# Fitting a Helical Minibinder to an RNA Recognition Motif

A phenylalanine lies exposed on the target's β-sheet, with a second aromatic ring beside it and charged loops around the rim. The target is an RRM domain-containing protein from the Pentapetalae, possibly a single domain of it, and the binder is a 78-residue helical miniprotein. All structures and outcomes here are computed predictions, untested by experiment.

Target sequence: MFDADLAIDCLLQEQAEKPVDGGPCSTLFIANLGPNCTEDELKQALSQYPGFNMLILRAKSGMPVAFADFEEIEQANKVMEELQGSLLPSSDRGGMHIEYARSKMRKR

Starting binder: DSEEERELREYVRELENAGSTEEAITVARKIARILRNDEILIIFVQAYINLADDLDEDEKRILIAAIIRRIRKYLRSQ

Co-folded model of the target and the binder:
Amino acid sequence: MFDADLAIDCLLQEQAEKPVDGGPCSTLFIANLGPNCTEDELKQALSQYPGFNMLILRAKSGMPVAFADFEEIEQANKVMEELQGSLLPSSDRGGMHIEYARSKMRKR
Amino acid sequence: DSEEERELREYVRELENAGSTEEAITVARKIARILRNDEILIIFVQAYINLADDLDEDEKRILIAAIIRRIRKYLRSQ
Repeated sequence: MFDADLAIDCLLQEQAEKPVDGGPCSTLFIANLGPNCTEDELKQALSQYPGFNMLILRAKSGMPVAFADFEEIEQANKVMEELQGSLLPSSDRGGMHIEYARSKMRKR
Repeated sequence: DSEEERELREYVRELENAGSTEEAITVARKIARILRNDEILIIFVQAYINLADDLDEDEKRILIAAIIRRIRKYLRSQ
């Protein structure tokens, strides 16, 4: 039918309770990155945490955002707690702003 | 509800129902003019507008949801 990892977890109502939009999940959305933010500096920060799986950096416009995927929700929670507001070497206007993303990024 | 709050609720509905990226950008610009002092909202809106052609559909959905959450947070505080 569908790719079970993607469609069932994200689209179907099989869950015992409805998740709150913006509540904890294993994918993080990262904004307020400096215009010269690199994939390498983000990976350096994130790879220190267990369960870091994948990073996508969208940087074409000088206003980069990133999406980071973790194996478990609790691993993403740790990053949310410890890196919220943190500066990267490329930061030029305050630190990272991190939010939970509600959809899990596609696995490789 | 103030006129501003009613406009923001209408824009939330328009974002939720936008049929194209261009529609979502148009609405996001209007929201940013109303909530121009919400630094985090402005960051989200500017990122969406500037990266929309680069984002996939799931990533667009994540940004739009973030914008809507920020608007709803503002509305609850009024």

The two rings are target F29 and F67, and binder helices 3 and 4 lie across their sheet. Each trial edits the incumbent, the best binder so far.

## Trial 1: E39P+F44Y+A65G

Binder F44, in helix 3, rests on target F29, A31, H97 and E99, while binder E39 and A65 graze target R93 and D21, respectively. These edits seem to hurt predicted binding. Y44 keeps its neighbors and adds hydrogen bonds to target H97 and E99, but binder L63 loses target F67. Proline and glycine can destabilize helices, though no single edit can be blamed.

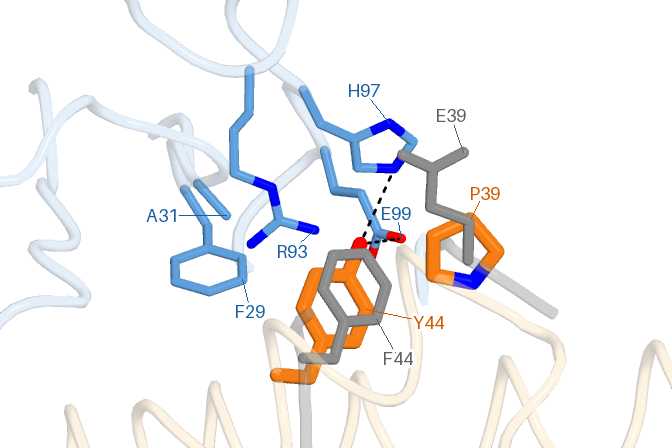
F44Y and E39P beside target F29, A31, R93, H97 and E99, with old side chains gray, new ones orange and target residues blue. Throughout, dashed lines are the polar contacts of just the one model drawn; only those that persist from model to model count as bonds in the text.

## Trial 2: I43V+I62S

Binder I43 meets target N32, and I62, in helix 4, covers target F29, F67 and A101. The edited binder is predicted to bind far worse. V43 keeps its contact, whereas S62 loses target F29 and hydrogen-bonds to the backbone of target R102. A small polar group probably replaces hydrophobic packing poorly.

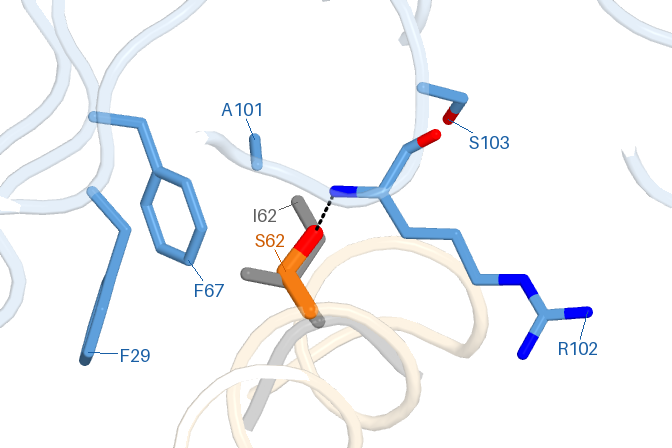
I62S with target F29, F67, A101, R102 and S103.

## Trial 3: A47Q+N50W+L51Q

In helix 3, A47 brushes target M63 and V65, N50 touches target M63, and L51 nestles among target R58, S61, P64 and V65. The computed outcome is a steep decline. No reliable binding pose emerges, so blaming added bulk or the missing leucine remains conjecture.

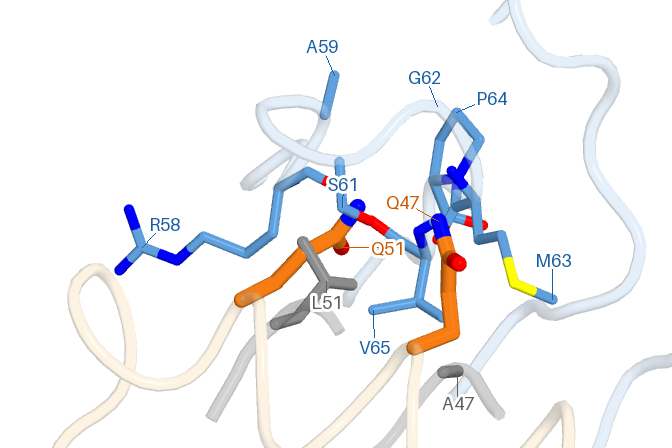
L51Q and A47Q overlaid on the earlier pose, near target R58, S61, M63, P64 and V65.

## Trial 4: L55T+D56L

In the loop between helices 3 and 4, L55 leans on target R58, which binder D56 only just reaches. The predicted binding outlook is strongly negative. The variant cannot be placed with confidence; perhaps moving the leucine along by one position disturbs the turn.

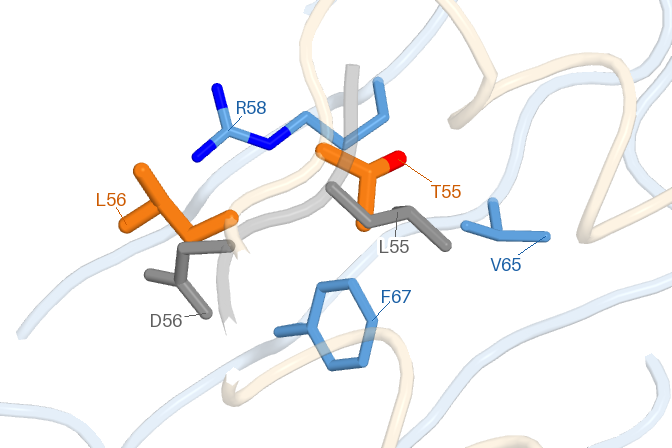
L55T and D56L overlaid on the earlier pose, near target R58, V65 and F67.

## Trial 5: E39Q+D56K

Binder E39 and D56 are acids in marginal contact with target R93 and R58, respectively. Binding is expected to get neither stronger nor weaker, and the starting design stays the incumbent. Q39 has no lasting contact and K56 still skims target R58, suggesting that neither acid contributes much in this pose.

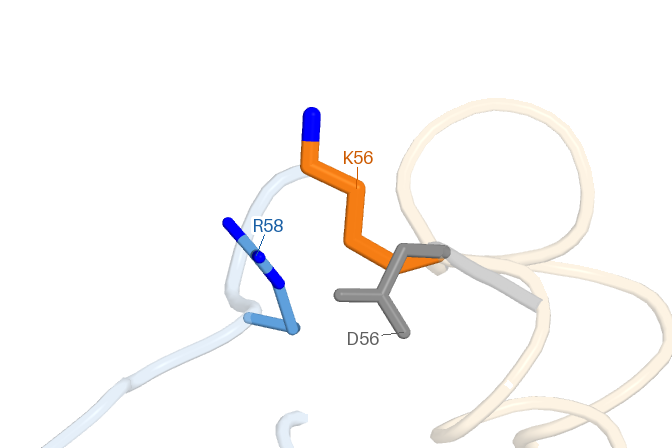
D56K beside target R58.

## Trial 6: D54G+I62V

Binder D54 ends helix 3 against target K60, and I62 sits on target F29, F67 and A101. The pair seems to hurt modelled binding badly, leaving the pose uncertain. Valine may underfill the space over the rings, or glycine may loosen the helix end.

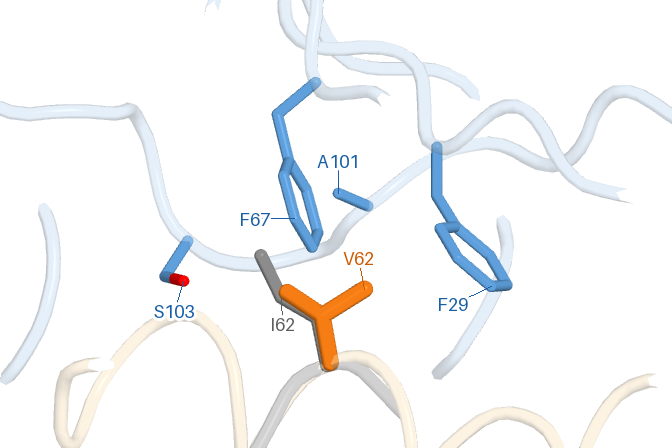
I62V overlaid on the earlier pose, near target F29, F67, A101 and S103.

## Trial 7: Q46W+D54L+L55M

Binder Q46 grazes target M63, D54 touches target K60, and L55 touches target R58. The variant is predicted to bind much worse, with no trustworthy pose to explain why. Position 54 again loses an acid beside a target lysine, although the bulky tryptophan is also a suspect.

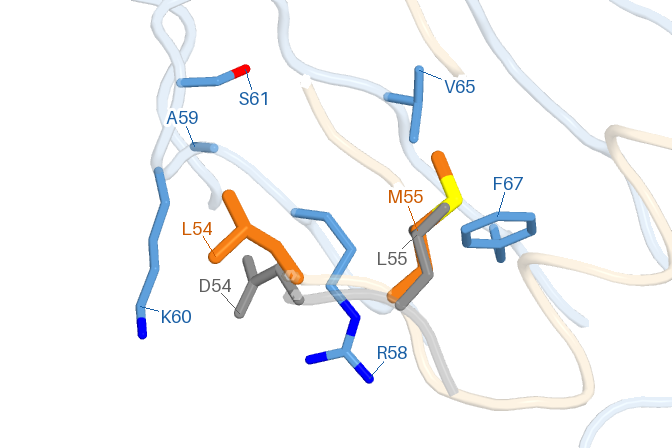
D54L and L55M overlaid on the earlier pose, near target R58, K60, V65 and F67.

## Trial 8: E39L+E59D

Binder E39 skims target R93, while E59, in helix 4, forms a salt bridge with target R58 and lies against target F67. The modelled outcome is a sharp decline, without a dependable pose. Aspartate keeps the charge but is one methylene shorter, so reach may matter at 59; the leucine could also contribute.

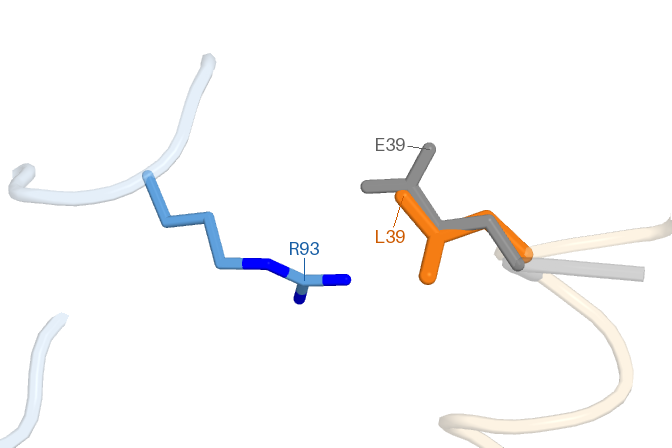
E39L overlaid on the earlier pose, near target R93.

## Trial 9: E39R+R61D+A66V

Binder E39 hardly reaches target R93, R61 has no regular partner, and A66 sits on target F29. The predicted outlook is positive, and this variant becomes the incumbent.

R39 hydrogen-bonds to target N32 and the backbone of target R93, V66 spans target F29 and E99, and D61 remains unpartnered. Binder N50 also gains target S61, and binder D58 gains target I8. Valine plausibly fills spare room over the sheet, but the credit cannot be divided.

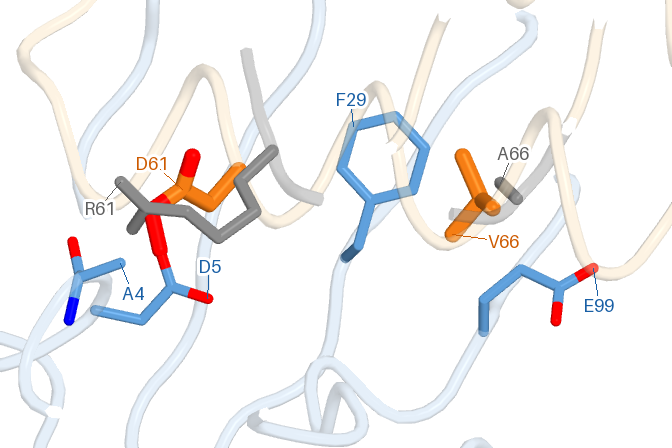
A66V and R61D with target A4, D5, F29 and E99.

## Trial 10: F44K+D61K

Binder F44 covers target F29, A31, H97 and E99, while binder D61 holds no steady contact. The expected effect is weaker binding. K44 keeps target F29 and forms a salt bridge with target E99, but gives up target A31 and H97. The charge pair apparently does not repay the lost ring.

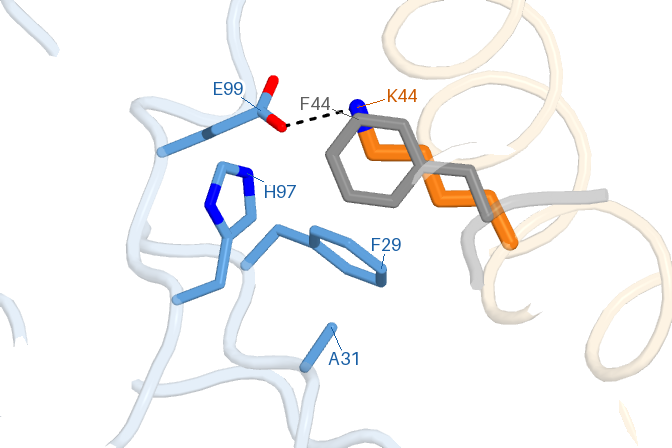
F44K with target F29, A31, H97 and E99.

## Trial 11: D58N+I62L

Binder D58 touches target I8 near the like-charged target D5, and I62 contacts target I8, F29, F67 and A101. These edits seem to hurt predicted binding severely, and no convincing pose appears. Serine, valine and leucine at 62 have all accompanied large losses, hinting that isoleucine's shape matters, though none is tested alone.

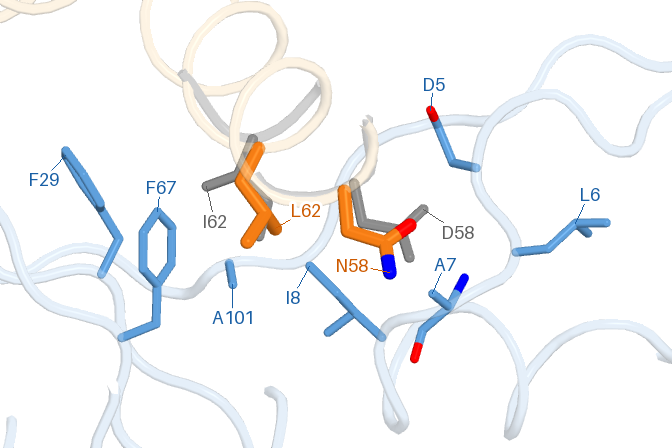
I62L and D58N overlaid on the earlier pose, near target D5, I8, F29, F67 and A101.

## Trial 12: D58E+A65G

In helix 4, D58 lies by target D5 and I8, and A65 now touches target S103. The edited binder is predicted to bind better and becomes the incumbent.

The pose shifts. E58 lies along target M105 and R106, hydrogen-bonds to the latter's backbone and pairs with target K107. G65 grazes target R102, which gains salt bridges to binder E16 and D61, while binder R69 loses target D21. The longer acid, perhaps helped by the room glycine leaves, seems to engage the target's basic tail.

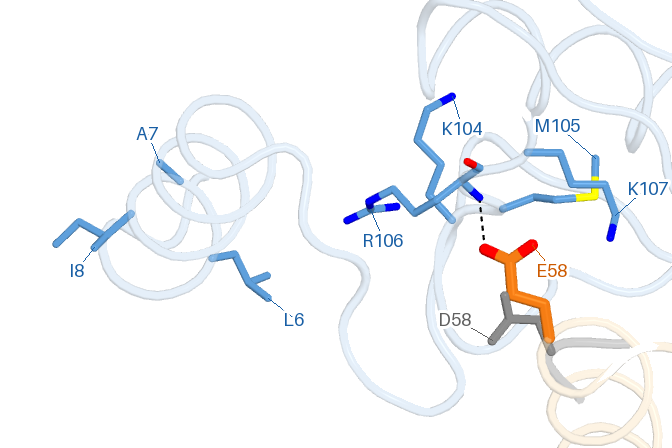
D58E with target I8 and the stretch from K104 to K107.

## Trial 13: R39P+L55M+R69K

Binder R39 hydrogen-bonds to target N32 and R93, and L55 touches target R58 and F67. Binder R69 meets target G22, E99 and the Y100 backbone. The computed outcome is essentially no change, so the incumbent stays.

M55 keeps both neighbors, and K69 preserves the salt bridge to target E99 and the backbone hydrogen bond. P39 has no steady contact, suggesting that the bonds from position 39 are dispensable or offset by small packing gains elsewhere.

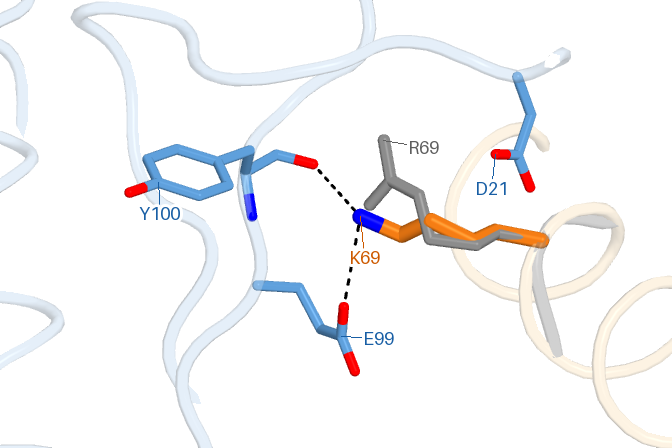
R69K near target D21, E99 and Y100, with the old binder overlaid on the new pose.

## Trial 14: R39E+I43F+F44Y

Binder R39 and I43 both contact target N32, and F44 rests on target F29, A31, H97 and E99. The modelled outlook is negative. E39 disengages, F43 moves to target A31 and M63, and Y44 hydrogen-bonds to target E99 but loses target H97. Binder I62 also leaves target F29, so the added bulk may unseat the central packing.

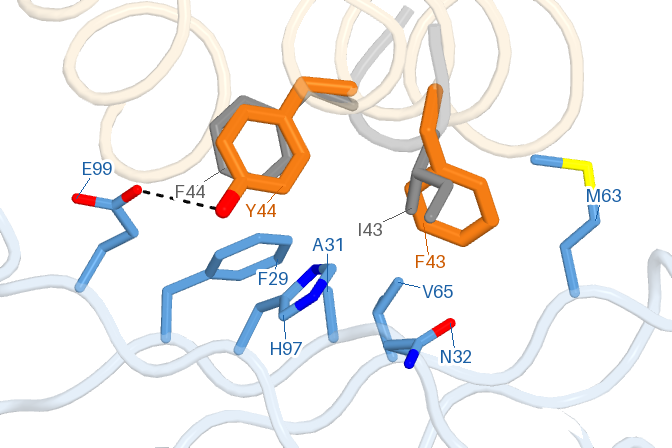
F44Y and I43F with target F29, A31, N32, M63, H97 and E99.

## Trial 15: D61P+L63F+V66L

In helix 4, D61 pairs with target R102, L63 covers target F29 and F67, and V66 meets target F29 and E99. Binding is expected to get much weaker. P61 loses the salt bridge, F63 trades target F67 for V65, and L66 retains only target F29. Crowding over the sheet and a proline-distorted helix are both plausible causes.

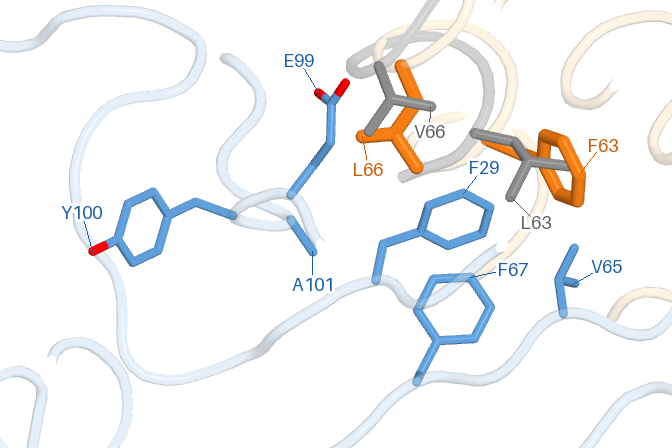
V66L and L63F with target F29, V65, F67 and E99.

## Trial 16: R39H+D61K

Binder R39 bonds to target N32 and R93, and D61 pairs with target R102. The edits seem to hurt predicted binding. Neither new residue holds a contact, binder E16 loses target R102, and binder E58 loses its backbone hydrogen bond. Since trial 13 tolerates losing R39, reversing the charge beside the basic tail is the likelier cause.

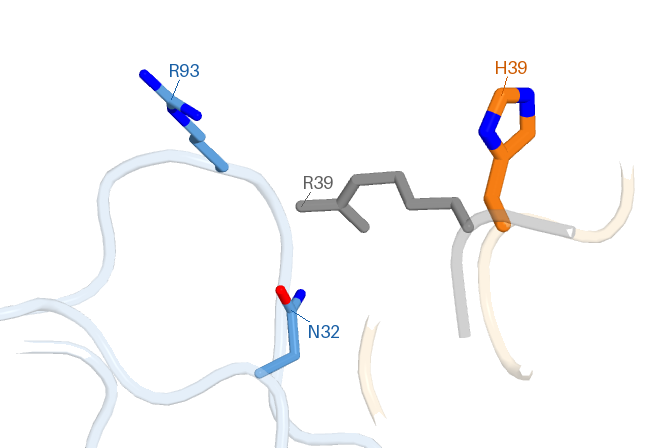
R39H with target N32 and R93.

## Trial 17: A47L+E58F

Binder A47 brushes target M63 and V65, while E58 engages target M105, R106 and K107. The variant is predicted to bind far worse.

The pose shifts: L47 presses on target M63 and V65, F58 lies along target S103 to M105 without a salt bridge, and binder I40 leaves target H97. Leucine may wedge helix 3 out of place, and phenylalanine cannot supply the acid's charge.

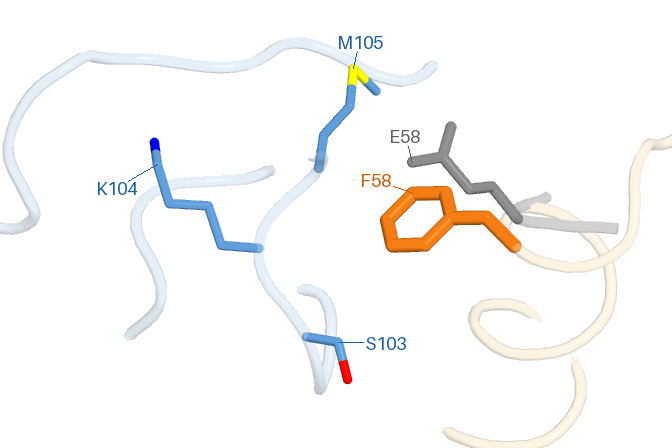
E58F near target S103, K104 and M105, with the old binder overlaid on the new pose.

## The final design

The best design comes from trial 12 and carries E39R+D58E+R61D+A65G+A66V. Its interface is confidently modelled, and it is predicted to bind far better than the start.

Final binder: DSEEERELREYVRELENAGSTEEAITVARKIARILRNDRILIIFVQAYINLADDLDEEEKDILIGVIIRRIRKYLRSQ

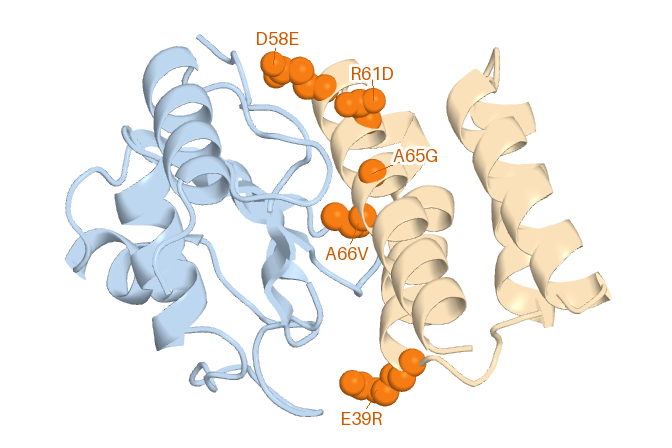
The final complex, with the target pale blue, the binder pale orange and side chains that differ from the start as orange spheres.

## What this target wants

The predictions favor a closely fitted hydrophobic center over target F29 and F67: phenylalanine at binder position 44, isoleucine at 62, leucine at 63 and valine at 66. Binder L51 and L55 extend this patch, with methionine apparently tolerated at 55.

Around it, they favor complementary charges. Binder E58 and E59 reach target K107, binder E59 also pairs with target R58, binder E16 and D61 hold target R102, and binder D54 meets target K60. Either arginine or lysine at binder position 69 can pair with target E99, and position 39 looks permissive.

The predictions disfavor extra bulk at binder positions 43, 47, 63 and 66, replacing F44 or I62, shortening E59, and removing the acids at 54, 58 or 61. Because the edits come in groups, each preference is an inference. Across the trials, new polar contacts look most useful when the packing over the sheet stays intact.